# Nanobody designs against an Acidithiobacillaceae lytic transglycosylase domain-containing protein

Target sequence: MIPLPVCETAAAIYYHEPVIILRAIAKVEGGWRGARVQDANGTADHGLMQINSVWRPVLHREGWRMHSVQWHDCASTFVGAWILRQELNQAHNFWLGVAWYQSRNPVYGVPFAHKVYRAAQEITDGSKR

Starting nanobody (the binder), numbered sequentially along the chain: QVQLQESGGGLVQPGGSLTLSCAASGYTFSNYIMGWFRQAPGKENEGVAAISTDGSYTTYADSVKGRFTISRDNAKDTVYLRMNSLKPEDTAIYYCASLRYLHGQGKITHYWGQGTQVTVSS

Folding the sequences together gives this model.
């Protein structure tokens, strides 16, 4: 089992993303190893990074099985980081890209980005004790 | 047979400096991201610094930015951590780790070192 900090750090390096943002997203999503959380629209969120089943066809083309994303924190972290990179590349603004991780609909995405910002501050403040 | 061997740890006074080394063997070092991680007693493992395969991109924990420098020498299969302005809070076992992500295969390969103790105390 690869320790979660190794996965977070490597994914951050690989996708050129702040490690603290990956950790904050995981915290706000509230996922866990093996998680499968049903959504109202018939989809489900999987694993530590709460990867939505809508991504399944795209992930399969990229060599990922949703089972791995659900049950392995490192796979969930790398896939979550990859998804964030796709959204950041399409957005013109970093925090809009973070919002789009949750939803392109600003009713849902903007509050998510605010929660990620706050979680990142809380994680940073806690590590400085 | 893959080996990661850290060295360079020890006892140092606050404000002092140390350079850690991690020698790798048994695999193609230049294909792997390298990182330094630490664990203090009673605390969780923490990422300290990491460096891309070609050395062109680095990242640091906020707590060590400006004080620590990661580098690698792919000709010598070695990664380094130069630690300056050391504080008692830096006391921990330091581990090097390597990781390769095989994009398109969904495969992650990882190796972990034995650790070296760094103690910062007056």

All structures and binding effects described here came from computation rather than measurement.

## I108Y

The CDR3 replacement I108Y was predicted to impair binding severely. I108 had nestled against target residues I2, W64, C74 and F78, whereas the tyrosine design could not be placed reliably. This nonpolar patch may accommodate a branched aliphatic side chain better than a bulky, hydroxyl-bearing ring.

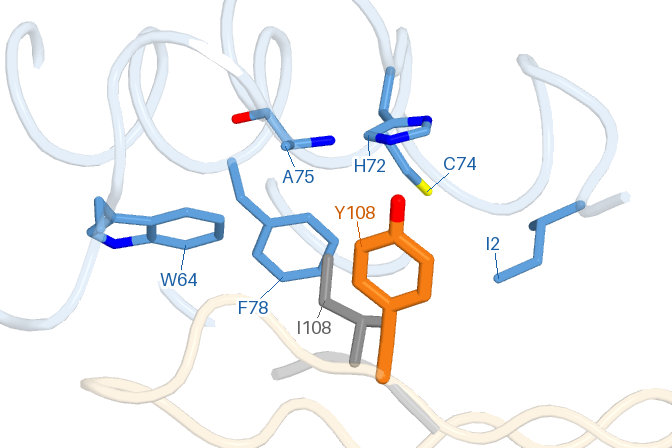
I108Y near target I2, W64, C74 and F78, with the old side chain gray, the new one orange and target residues blue. Dashes in these pictures mark polar contacts in a single prediction; only those that persist from model to model count as bonds in the text.

## S52G+G104L

With S52G in CDR2 and G104L in CDR3, predicted affinity fell. S52 had only grazed target I13, while G104 had formed a backbone-to-backbone hydrogen bond with target E62. Leucine may disfavor a loop shape open to glycine, but the new pose was uncertain and neither replacement was tested alone.

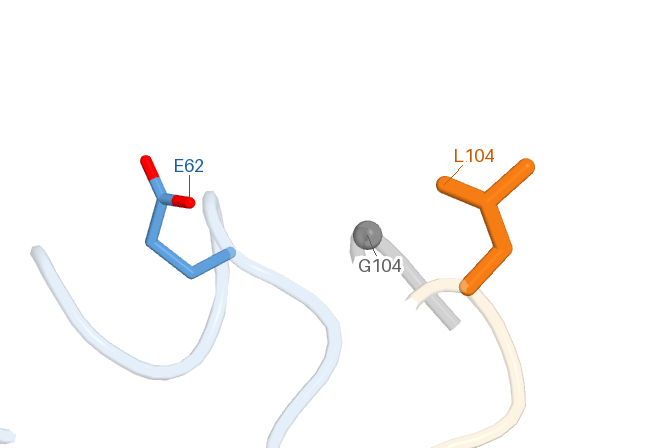
G104L beside target E62.

## Y101H

Y101H, in CDR3, underperformed the starting design by a wide margin in silico. Y101 had lain against target Y14, W64 and F78 and hydrogen-bonded to W64. No dependable pose emerged with histidine, which is smaller and more polar and probably covers this aromatic cluster poorly.

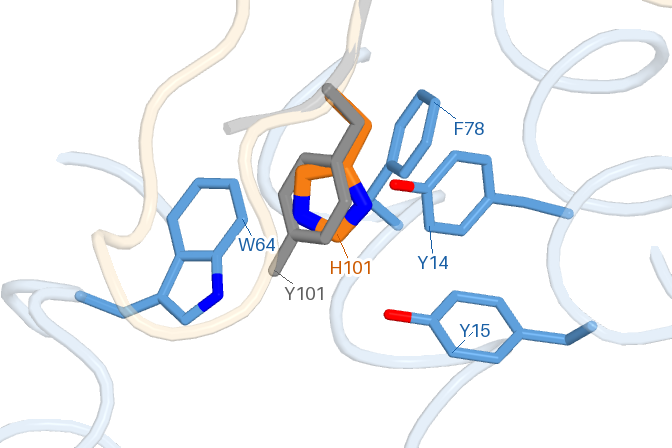
Y101H among target Y14, Y15, W64 and F78.

## I33V

The CDR1 replacement I33V was predicted to improve binding, and this design became the current lead. Valine retained isoleucine's contacts with I13 and Y14 on a target helix. The shorter side chain may fit there more comfortably, although the unchanged partners left the gain unexplained.

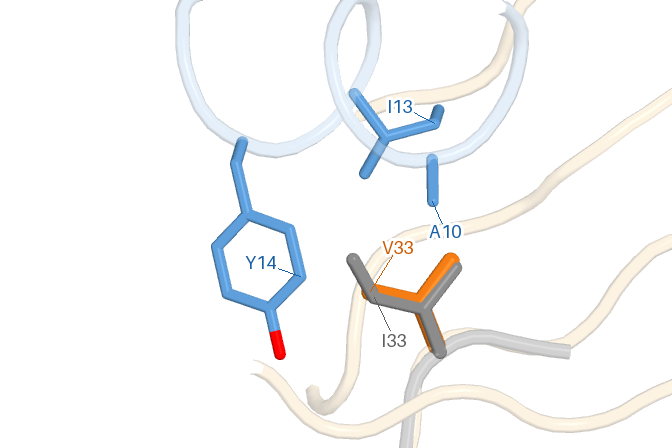
I33V facing target A10, I13 and Y14.

## Y57R

Adding Y57R in CDR2 gave a design predicted to bind more weakly than the current lead. Tyrosine had rested on target I13 and H16. Arginine stayed against H16 and hydrogen-bonded to it but left I13, and in this setting the polar bond apparently did not repay the lost nonpolar contact.

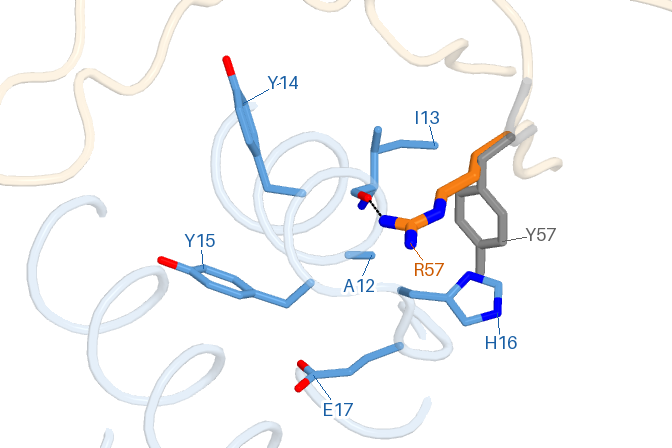
Y57R near target I13, H16 and E17.

## I51F

I51F, also in CDR2, was predicted to be harmful. Both side chains merely brushed target I13. Elsewhere, binder V33, N45 and A97 gained contacts with target A10, P5 and V6, respectively, while binder A50 lost I13. The larger ring may therefore have acted indirectly, by shifting how the nanobody sat.

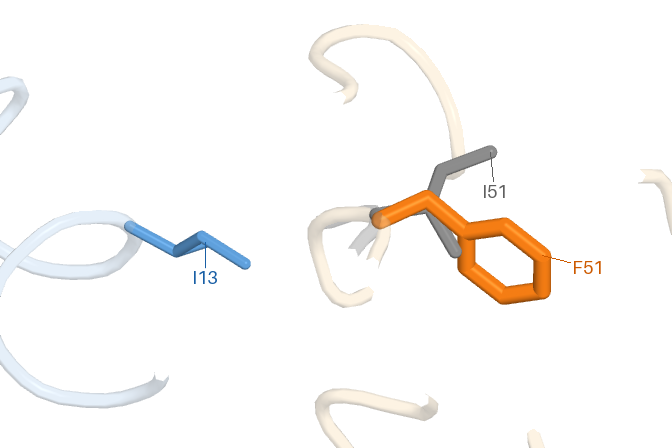
I51F near target I13.

## L99I

Predicted affinity fell with L99I in CDR3. Leucine had bridged target A10 and F78, whereas isoleucine touched V6 and A10 and no longer reached F78. Because the two are equal in size and similarly hydrophobic, the position of the branch probably mattered.

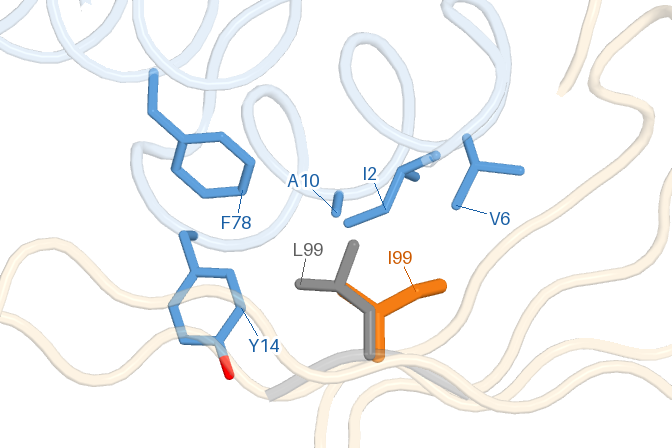
L99I among target V6, A10 and F78.

## Y101F

Y101F was predicted to impair binding greatly. Phenylalanine still lay against target Y14, W64 and F78 and kept a backbone hydrogen bond to Y14. However, the hydrogen bond to W64 was gone, and binder F37 lost target P5. An aromatic ring here may need the hydroxyl to hold it in a favorable position.

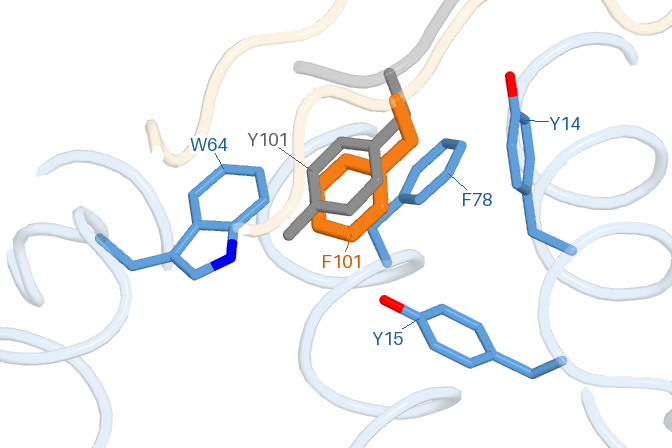
Y101F beside target Y14, Y15, W64 and F78.

## Y101R

The Y101R design was predicted to bind far more weakly than the current lead. Tyrosine's contacts with target Y14, W64 and F78 gave way to an uncertain pose. Although arginine can stack on aromatic rings, shielding its charge from water in this cluster was probably costly.

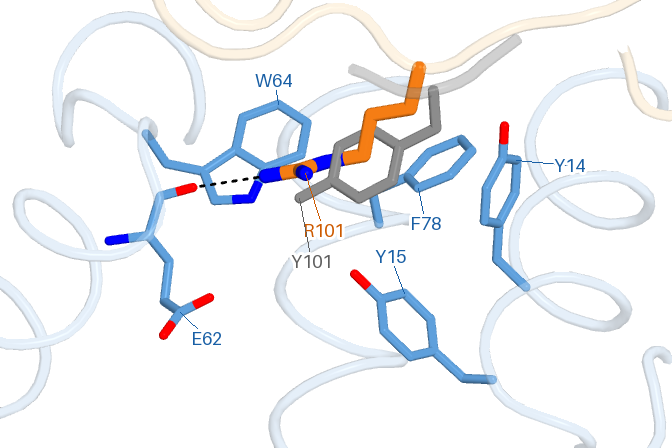
Y101R near target Y14, E62, W64 and F78.

## V33I+H103K

Reverting position 33 with V33I, together with H103K in CDR3, underperformed in silico. I33 touched target I13 but, unlike valine, missed Y14. H103 had rested on and hydrogen-bonded to target E62, whereas lysine only skimmed E62 and Y14, forming no salt bridge. Binder Y101 also lost its backbone hydrogen bond to Y14, while binder L99 gained target V6. The reversion undid an earlier gain, so the effect of H103K itself remained unclear.

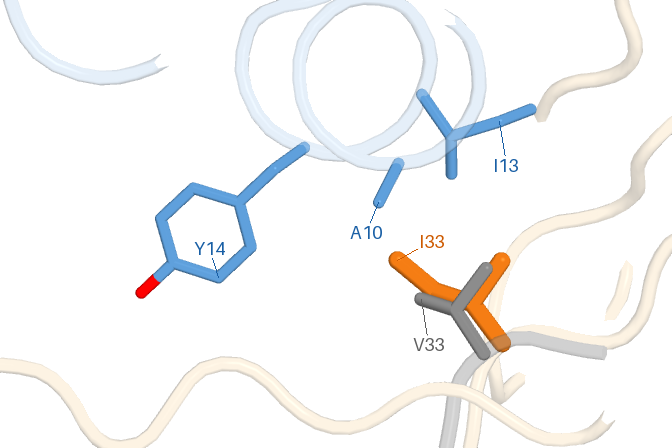
V33I facing target A10, I13 and Y14.

## Y57L

Y57L was predicted to be very harmful. Leucine kept tyrosine's contacts with target I13 and H16. Binder A50 lost I13, while binder Y101 gained packing and a hydrogen bond with target Y15. These modest shifts did not explain so large a decline.

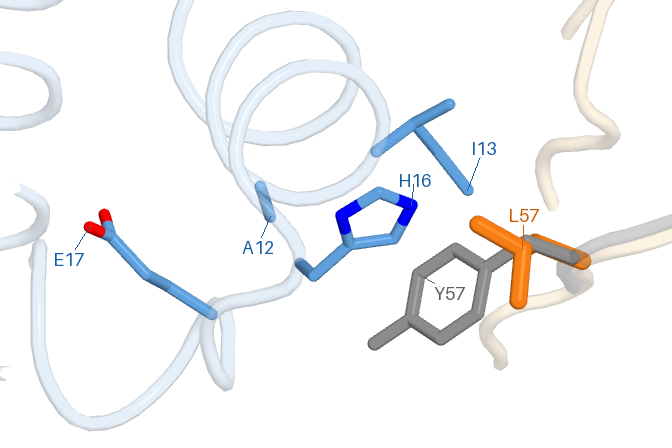
Y57L near target I13 and H16.

## Y57V+I108F

Predicted affinity fell sharply with Y57V+I108F. The short valine scarcely reached target I13 and H16, both of which tyrosine had covered. F108 kept isoleucine's contacts with target I2, C74 and F78 but lost W64. Either loss could have contributed, and the design did not separate them.

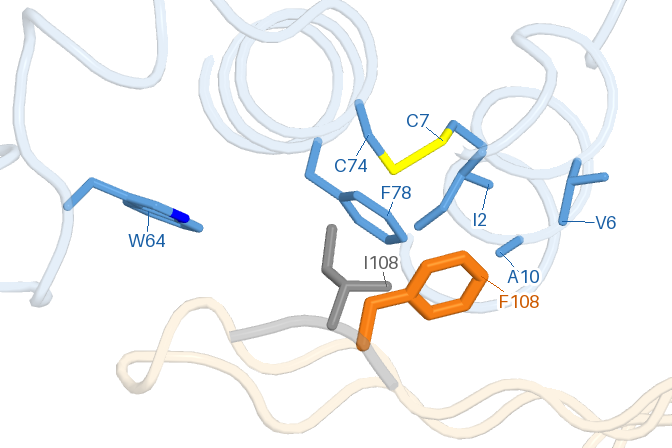
I108F among target I2, W64, C74 and F78.

## Y101H with V33 present

Y101H, now made in the V33-containing current lead, was again predicted to impair binding severely. As before, no reliable pose replaced tyrosine's fit against target Y14, W64 and F78, consistent with histidine suiting that cluster poorly.

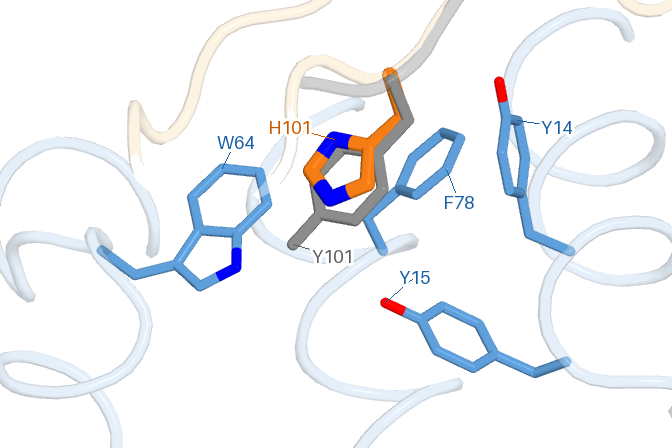
Y101H near target Y14, Y15, W64 and F78.

## L99D

The L99D design greatly underperformed the current lead in silico. Its placement was uncertain, but leucine's former partners, target A10 and F78, offer nothing to compensate a carboxylate for leaving water, which probably made aspartate unfavorable.

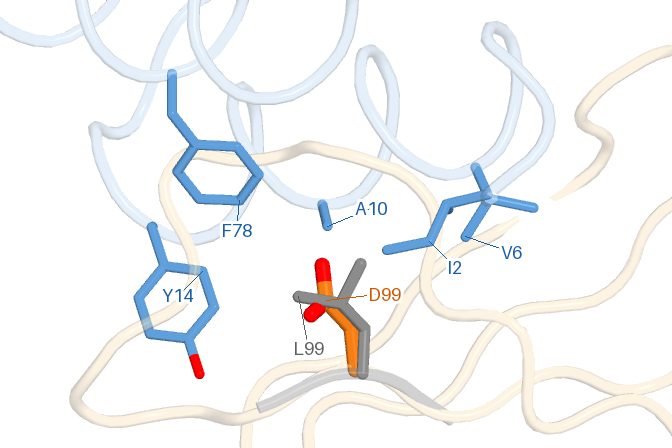
L99D near target A10 and F78, with the variant laid onto the earlier design's pose.

## G106Y

G106Y, in CDR3, was predicted to be harmful. Glycine had lightly touched target E62, G63 and W64, while tyrosine spread across target W64, S68, H72 and A75. Meanwhile, binder L99 exchanged target A10 and F78 for V6, and binder F37 lost target P5. The new ring seemed to gain its contacts by displacing established ones.

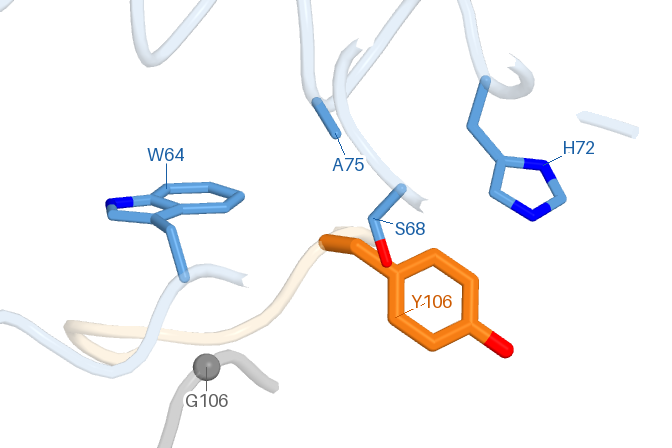
G106Y near target W64, S68, H72 and A75, with the old binder laid onto the new pose.

## H110F

Predicted affinity rose with H110F in CDR3, and the replacement joined V33 in the current lead. Histidine had contacted target I2 and V6; phenylalanine kept both and added P3. A larger, nonpolar ring probably matched this hydrophobic stretch at the target's N-terminus better.

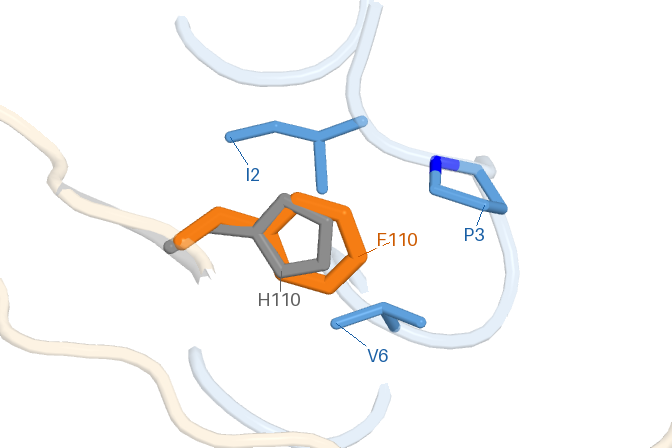
H110F beside target I2, P3 and V6.

## Y57R+Y101M

Y57R+Y101M outperformed the current lead in silico, and both replacements were retained. R57 gave up tyrosine's packing on target I13 but hydrogen-bonded to that residue's backbone and to target H16, against which it also rested. M101 kept the contacts with target Y14, W64 and F78 and the backbone hydrogen bond to Y14, while losing tyrosine's hydrogen bonds to Y15 and W64.

Elsewhere, binder V33, F37 and A50 gained target A10, P3 and T9, respectively. F37 lost target P5 and T9, and binder W112 lost target V6. Flexible, nonpolar methionine may have adapted to the aromatic cluster without needing a hydroxyl. Neither replacement could be credited individually: Y57R had underperformed alone in an earlier background, and Y101M was never isolated.

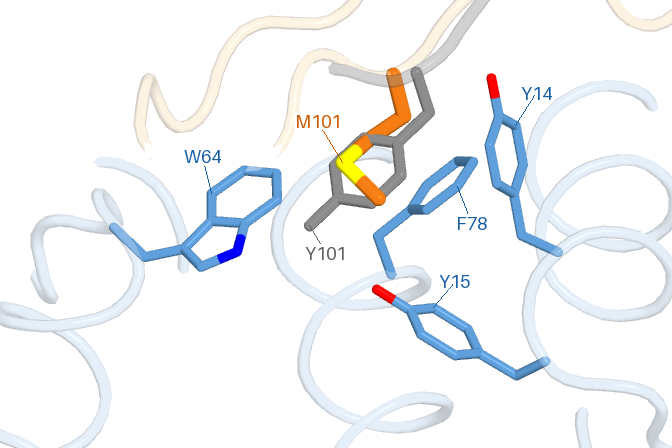
Y101M among target Y14, Y15, W64 and F78.

## I33V+Y57R+Y101M+H110F

The best design overall carried these four replacements. It had a confidently modelled interface and was predicted to bind far more tightly than the starting nanobody.

Final sequence: QVQLQESGGGLVQPGGSLTLSCAASGYTFSNYVMGWFRQAPGKENEGVAAISTDGSRTTYADSVKGRFTISRDNAKDTVYLRMNSLKPEDTAIYYCASLRMLHGQGKITFYWGQGTQVTVSS

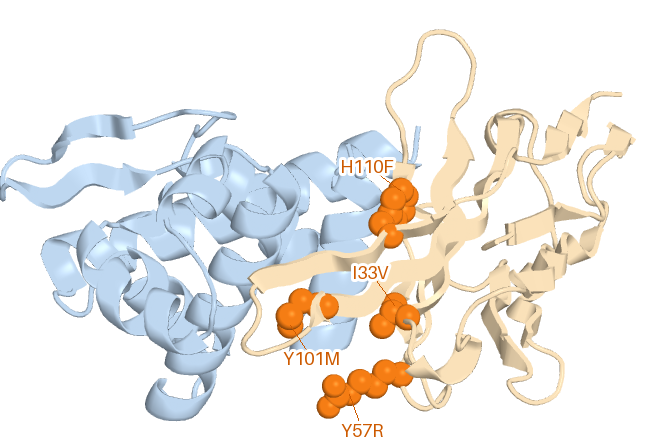
The whole final complex, with the target pale blue, the binder pale orange and side chains that differ from the start shown as orange spheres.

## What the predictions favor

The predictions favored closely fitted, nonpolar side chains over the target's N-terminal region and the neighboring W64 and F78. In the binder, this meant a small valine at 33 against target A10, I13 and Y14, leucine at 99 between A10 and F78, isoleucine at 108 against I2, W64, C74 and F78, and phenylalanine at 110 over I2, P3 and V6. Binder F37, A50 and T59 added further contacts along the N-terminal region.

Binder position 101 was best served by tyrosine or, alongside R57, methionine, covering target Y14, W64 and F78. Position 57 favored a large side chain able to reach target I13 and H16 and form hydrogen bonds, although arginine was favored only together with M101. Binder G104 and G106 supplied backbone hydrogen bonds to target E62 and G63 and appeared best left as glycine.

The predictions argued against charge at binder positions 99 and 101, histidine or phenylalanine at 101, isoleucine at 99, shorter aliphatic side chains at 57, and aromatic bulk at 51, 106 or 108. Added contacts were no guarantee of higher predicted affinity, particularly when existing nonpolar packing was lost.